# Designing an antibody Fv against an anti-sigma factor antagonist

The target is an anti-sigma factor antagonist from Bacillota, possibly a single domain of it. The site spans several strands and their neighbouring helices and loops, mixing hydrophobic and charged side chains.

Target sequence: MEINAKSADRKLLLELSGEIDHHGARDALRELELAVDAALPARLVLDMTGVTFMDSSGIALILRAQQRMQLLDGSVLVCNVPPQARRVLDAAGVGRLVTIR

Starting Fv: VH: QVQLVQSGAEVKKPGASVKVSCKASGYTFTDYYINWMRQAPGQGLEWMGWILVDVGKTTYADKFQGRVTFTLDTSISTAYMELSRLRSDDTAVYYCARIPLYISEVNAFDIWGQGTLVTVSS VL: DVVMTQSPLSLPVTLGQPASISCRSSQSLSVGGGISSLHWYLQKPGQSPQLLIYEGSNRFSGVPDRFSGSGSGTDFTLKISRVEAEDVGVYYCMQSYLQPLTFGQGTKLEIK

Binder residues are marked HC (heavy chain) or LC (light chain) and numbered sequentially along each chain; unmarked residues belong to the target. Each candidate is built on and compared with the baseline, the best design so far. Nothing here is measured in a lab: structures and effects are both computed.

## Threonine in place of HC Asp31, methionine in place of HC Trp50

Q: What follows from removing a charge and a ring?

A: The pair is predicted to be severely damaging. In the baseline, HC Asp31 forms a salt bridge with Arg43 and HC Trp50 lies against Arg101. The candidate cannot be placed reliably, and losing either arginine partner could be responsible.

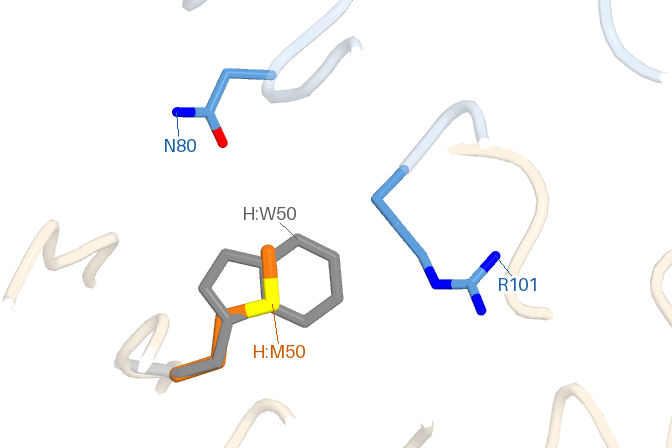
Methionine (orange) in place of HC Trp50 (gray), overlaid on the baseline pose, with target Asn80 and Arg101 (blue). In every panel, a dashed line is a polar contact in that particular model; a bond that most other predictions lack is treated as absent in the text.

## Tryptophan in place of HC Pro100, glutamine in place of HC Ile103

Q: How does CDR-H3 take these mutations?

A: The candidate comes out far behind in the prediction. HC Pro100 and HC Ile103 make backbone hydrogen bonds to Arg101 and Thr99 respectively. With no dependable new pose, neither mutation can be singled out.

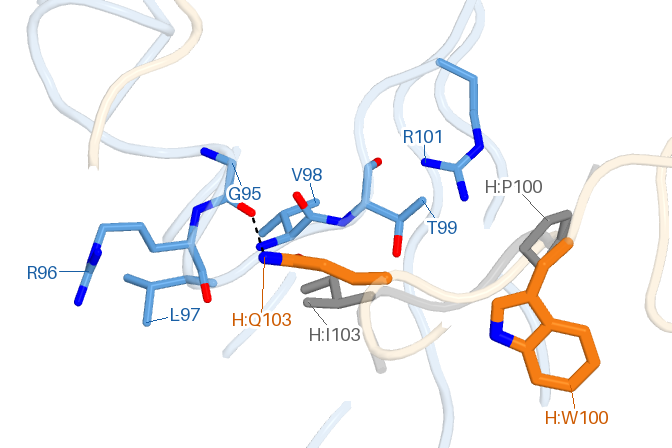
Tryptophan and glutamine in place of HC Pro100 and HC Ile103, near Thr99 and Arg101.

## Leucine in place of HC Pro100, alanine in place of LC Gly33

Q: What if a loop proline and glycine both change?

A: The predicted effect is strongly deleterious, and the pose is uncertain. LC Gly33 only grazes Arg96, whereas the proline may shape the backbone that bonds to Arg101. That remains an inference, since the proline never changes alone.

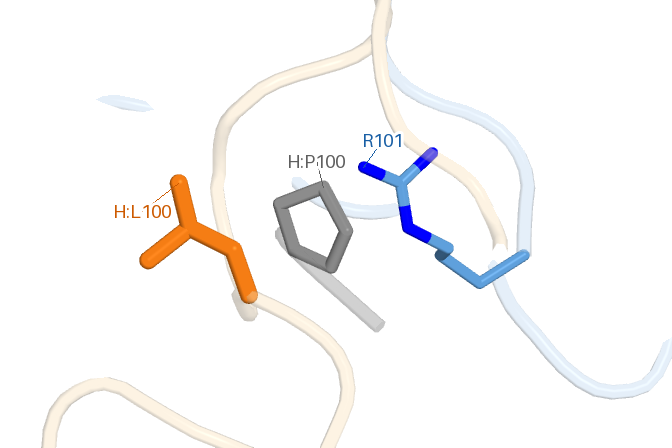
Leucine in place of HC Pro100, beside Arg101.

## Tyrosine in place of HC Leu52

Q: Does an aromatic ring suit this CDR-H2 position?

A: Tyrosine is far inferior by the score. Leucine rests on hydrophobic Val45 and Leu77. No trustworthy pose emerges for tyrosine, whose larger, hydroxyl-tipped side chain may not fit this patch.

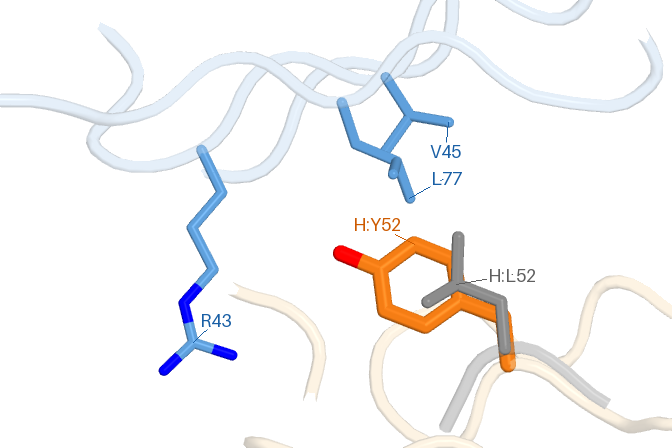
Tyrosine in place of HC Leu52, near Arg43, Val45 and Leu77.

## Aspartate in place of HC Val55

Q: What does another acid in CDR-H2 do?

A: It is predicted to be highly damaging. Valine contacts Lys11 and Val45, while the candidate has no reliable placement. Despite the nearby lysine, a carboxylate is probably costly against hydrophobic Val45.

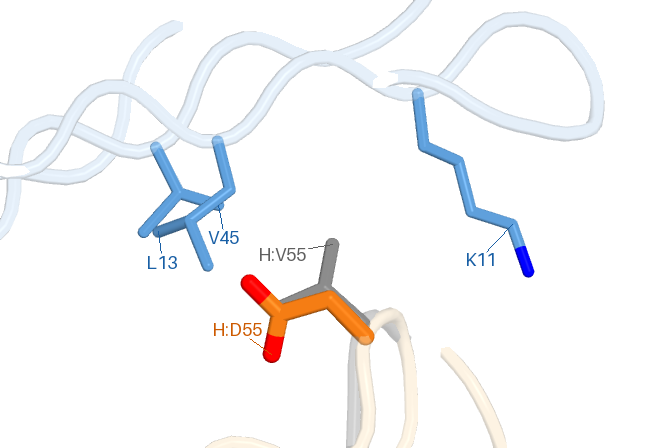
Aspartate in place of HC Val55, overlaid on the baseline pose near Lys11, Leu13 and Val45.

## Serine in place of LC Gly33, tyrosine in place of LC Ser37

Q: Do larger CDR-L1 side chains matter?

A: Together they are predicted to be neutral, and are not kept. Glancing contacts become closer: serine meets Arg96 and tyrosine hydrogen-bonds to Arg86. However, LC Ser28 and LC Tyr97 let go of Arg87, perhaps cancelling the gains.

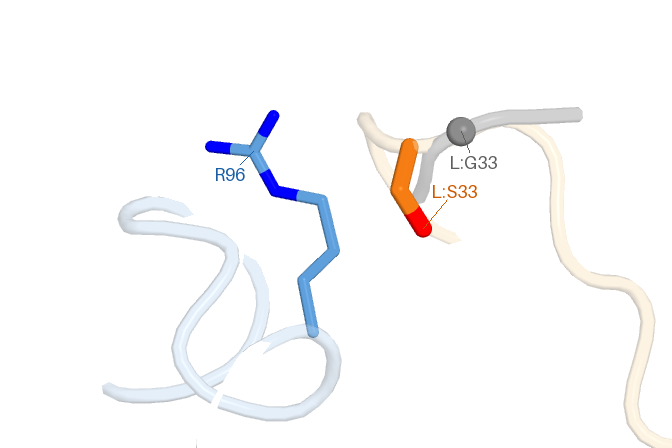
Serine in place of LC Gly33, beside Arg96.

## Leucine in place of HC Ile103

Q: Are these isomers interchangeable?

A: Leucine comes out behind in the prediction. It preserves isoleucine's packing on Leu97, Val98 and Thr99 and the backbone bond to Thr99, so local contacts offer no explanation. Elsewhere, LC Ser28 and LC Tyr97 again lose Arg87.

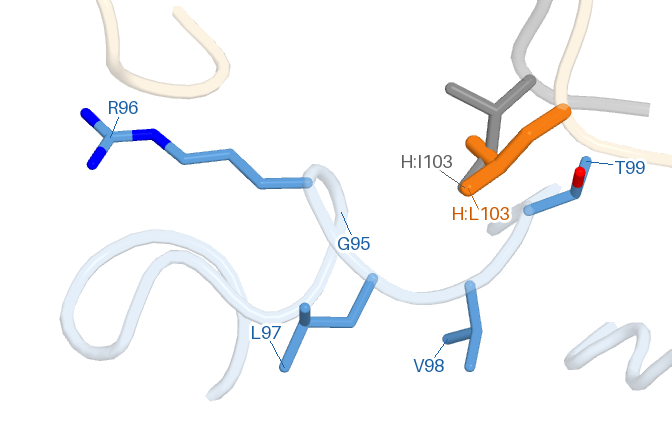
Leucine in place of HC Ile103, alongside Gly95 through Thr99.

## Isoleucine in place of HC Tyr33, glutamine in place of HC Ile103

Q: How do a smaller hydrophobe and an amide fare together?

A: They are predicted to be highly advantageous, and both enter the baseline. HC Ile33 retains tyrosine's contact with Arg101 but leaves Leu77, which HC Leu101 and HC Tyr102 now cover. Glutamine holds Thr99 while releasing Leu97 and Val98. Removing the ring may let CDR-H3 settle onto the strands, though neither mutation is tested alone.

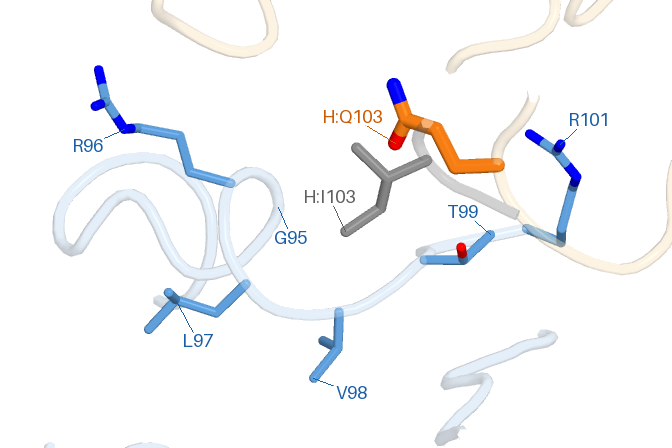
Glutamine in place of HC Ile103, near Leu97, Val98 and Thr99.

## Leucine in place of HC Gln103

Q: What if this position turns hydrophobic again?

A: The candidate is inferior by the score. Both residues touch Thr99 and bond to it through the backbone, but HC Tyr102 loses Val76 and gains Thr99. These shifts give no clear cause.

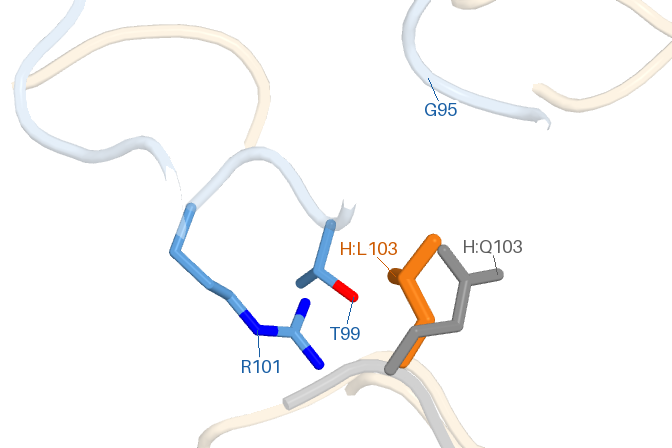
Leucine in place of HC Gln103, near Gly95, Thr99 and Arg101.

## Asparagine in place of LC Gln99

Q: Does amide length matter in CDR-L3?

A: Shortening is predicted to be beneficial, and asparagine is carried forward. Either amide hydrogen-bonds to Asn80, and HC Asp54 now also leans on Arg43. The shorter side chain may make the same bond with less flexibility to give up.

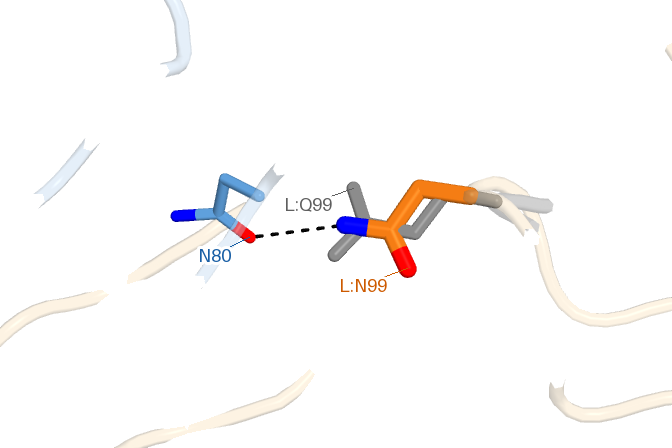
Asparagine in place of LC Gln99, beside Asn80.

## Threonine in place of HC Gln103, tyrosine in place of HC Asn107

Q: Can hydroxyls stand in for these amides?

A: The prediction puts this candidate far behind. Threonine's backbone bond goes to Arg101 instead of Thr99, and tyrosine touches Arg101 without asparagine's hydrogen bond. The salt bridge from HC Asp54 to Lys11 also disappears. A disturbed polar network is a plausible cause.

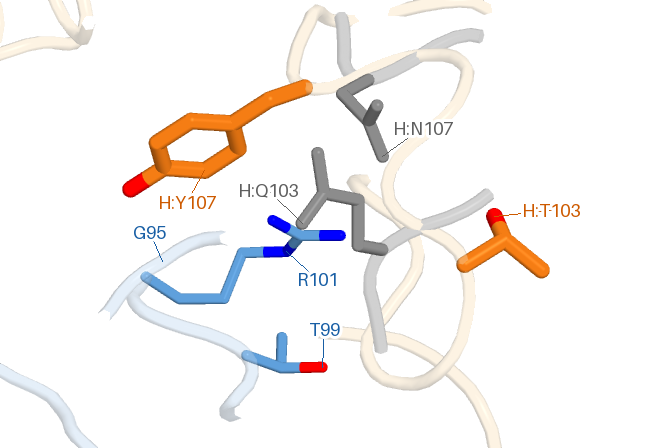
Threonine and tyrosine in place of HC Gln103 and HC Asn107, near Thr99 and Arg101.

## Lysine in place of LC Tyr97

Q: How does a positive charge compare with the ring?

A: Lysine is predicted to be deleterious. It maintains the Arg86 contacts and forms a salt bridge with Asp90, replacing tyrosine's packing and hydrogen bond there. The charge pair apparently cannot repay that loss.

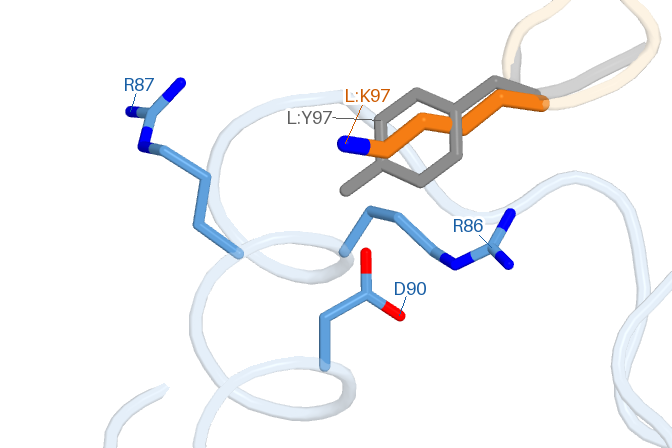
Lysine in place of LC Tyr97, near Arg86, Arg87 and Asp90.

## Tyrosine in place of HC Ile33, phenylalanine in place of HC Leu101

Q: What do added rings bring to the heavy chain?

A: The result is far inferior by the score. Tyrosine regains Leu77, and phenylalanine reaches beyond Leu77 to Arg43 and Val45. Meanwhile HC Tyr102 loses Leu77 and its hydrogen bond to Ser75, suggesting that one or both rings crowd it out.

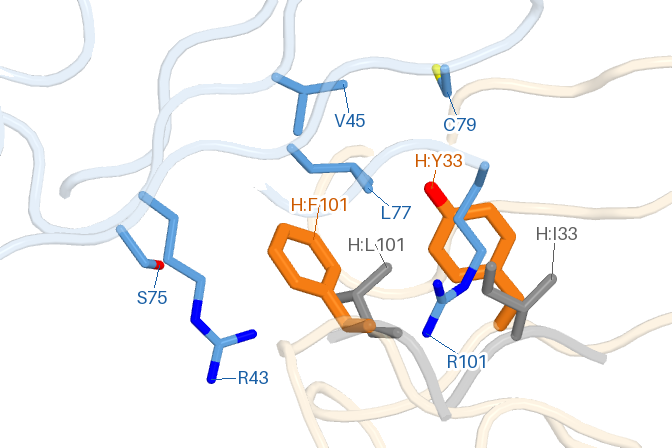
Tyrosine and phenylalanine in place of HC Ile33 and HC Leu101, around Val45, Leu77 and Arg101.

## Alanine in place of LC Tyr97

Q: Is a methyl group enough here?

A: Alanine is predicted to be severely damaging. The backbone bond to Arg86 survives, but packing on Arg86 and Asp90 and the hydrogen bond to Asp90 vanish. Lysine's milder penalty fits with its retaining some side-chain contact.

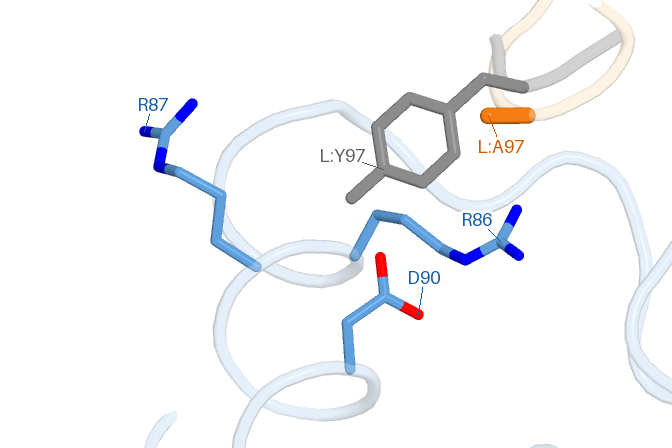
Alanine in place of LC Tyr97, near Arg86, Arg87 and Asp90.

## Glutamine in place of HC Thr30

Q: What does a longer polar residue do in CDR-H1?

A: It is predicted to be tolerated without benefit, so threonine stays. Both residues merely brush Arg43, consistent with a peripheral position.

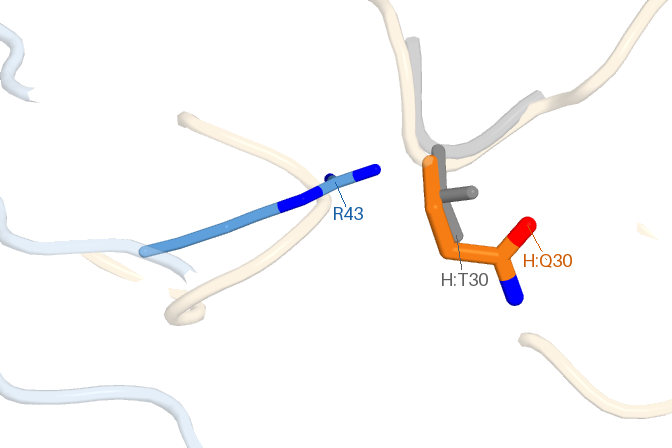
Glutamine in place of HC Thr30, beside Arg43.

## Alanine in place of HC Leu101

Q: How does CDR-H3 respond to trimming?

A: Alanine comes out ahead in the prediction and joins the baseline. Where leucine presses on Leu77, alanine only skims it and Thr99. HC Trp50 gains contact with Cys79, HC Leu52 with Val45 and HC Ile99 with Arg101, although HC Tyr102 loses hydrogen bonds. Less bulk may let the neighbours approach.

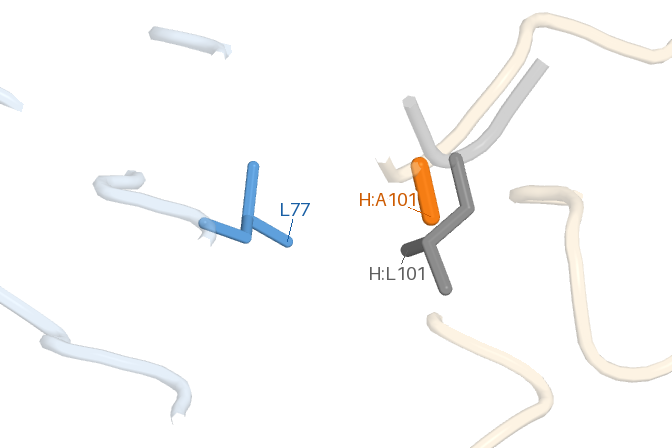
Alanine in place of HC Leu101, beside Leu77.

## Isoleucine in place of HC Leu52, tyrosine in place of LC Leu101

Q: What comes of replacing these leucines?

A: The candidate is superior by the score, and both mutations are kept. Isoleucine holds Leu77 and trades Val45 for Cys79, while HC Val55 picks up Leu13. Tyrosine lightly touches Arg101, where LC Leu101 has no consistent target contact. Their separate contributions are unknown.

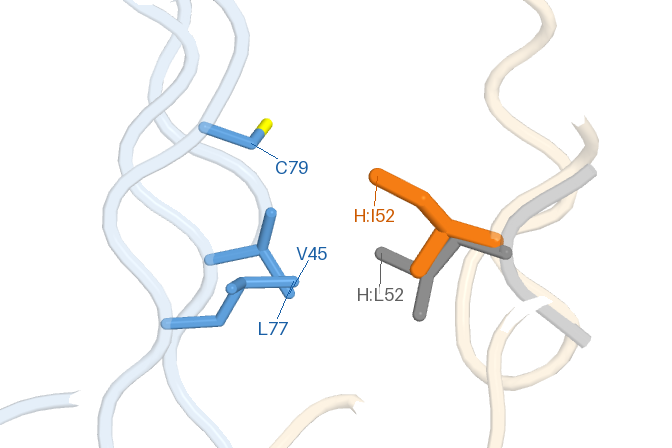
Isoleucine in place of HC Leu52, near Val45, Leu77 and Cys79.

## The resulting design

The best design carries HC Ile33, HC Ile52, HC Ala101, HC Gln103, LC Asn99 and LC Tyr101. It comes out far ahead of the start in the prediction, with a confidently modelled interface.

Final Fv: VH: QVQLVQSGAEVKKPGASVKVSCKASGYTFTDYIINWMRQAPGQGLEWMGWIIVDVGKTTYADKFQGRVTFTLDTSISTAYMELSRLRSDDTAVYYCARIPAYQSEVNAFDIWGQGTLVTVSS VL: DVVMTQSPLSLPVTLGQPASISCRSSQSLSVGGGISSLHWYLQKPGQSPQLLIYEGSNRFSGVPDRFSGSGSGTDFTLKISRVEAEDVGVYYCMQSYLNPYTFGQGTKLEIK

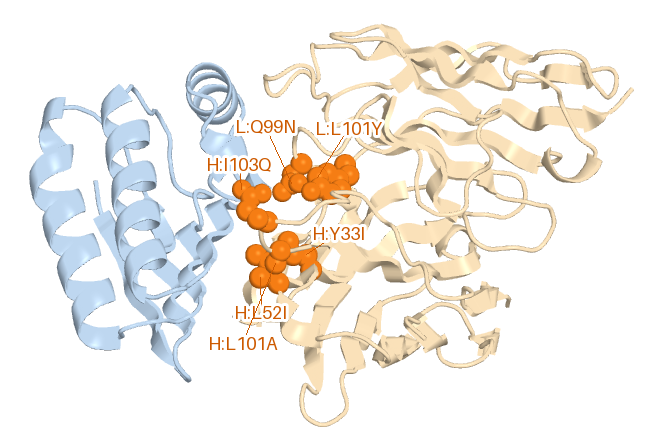
The final complex, with the target pale blue, the binder pale orange and mutated side chains as orange spheres.

## What this target wants

The predictions favor modest aliphatic side chains at HC 52 and HC 55, over Leu13, Val45, Leu77 and Cys79. Complementary charges surround them: HC Asp31 and HC Asp54 meet Arg43, the latter also Lys11, and HC Lys57 meets Glu15 and Asp47.

They also favor isoleucine at HC 33 and alanine at HC 101, seemingly leaving room for HC Tyr102 on the strands. HC Gln103 bonds through the backbone to Thr99, while HC Trp50, HC Pro100 and HC Asn107 engage Arg101, though these last three are tested only in paired mutations. On the light chain, LC 97 prefers tyrosine against Arg86 and Asp90, and LC 99 a short amide facing Asn80.

The modelled results argue against tyrosine at HC 52, aspartate at HC 55, leucine at HC 103, paired aromatics at HC 33 and HC 101, and removing the ring of LC Tyr97.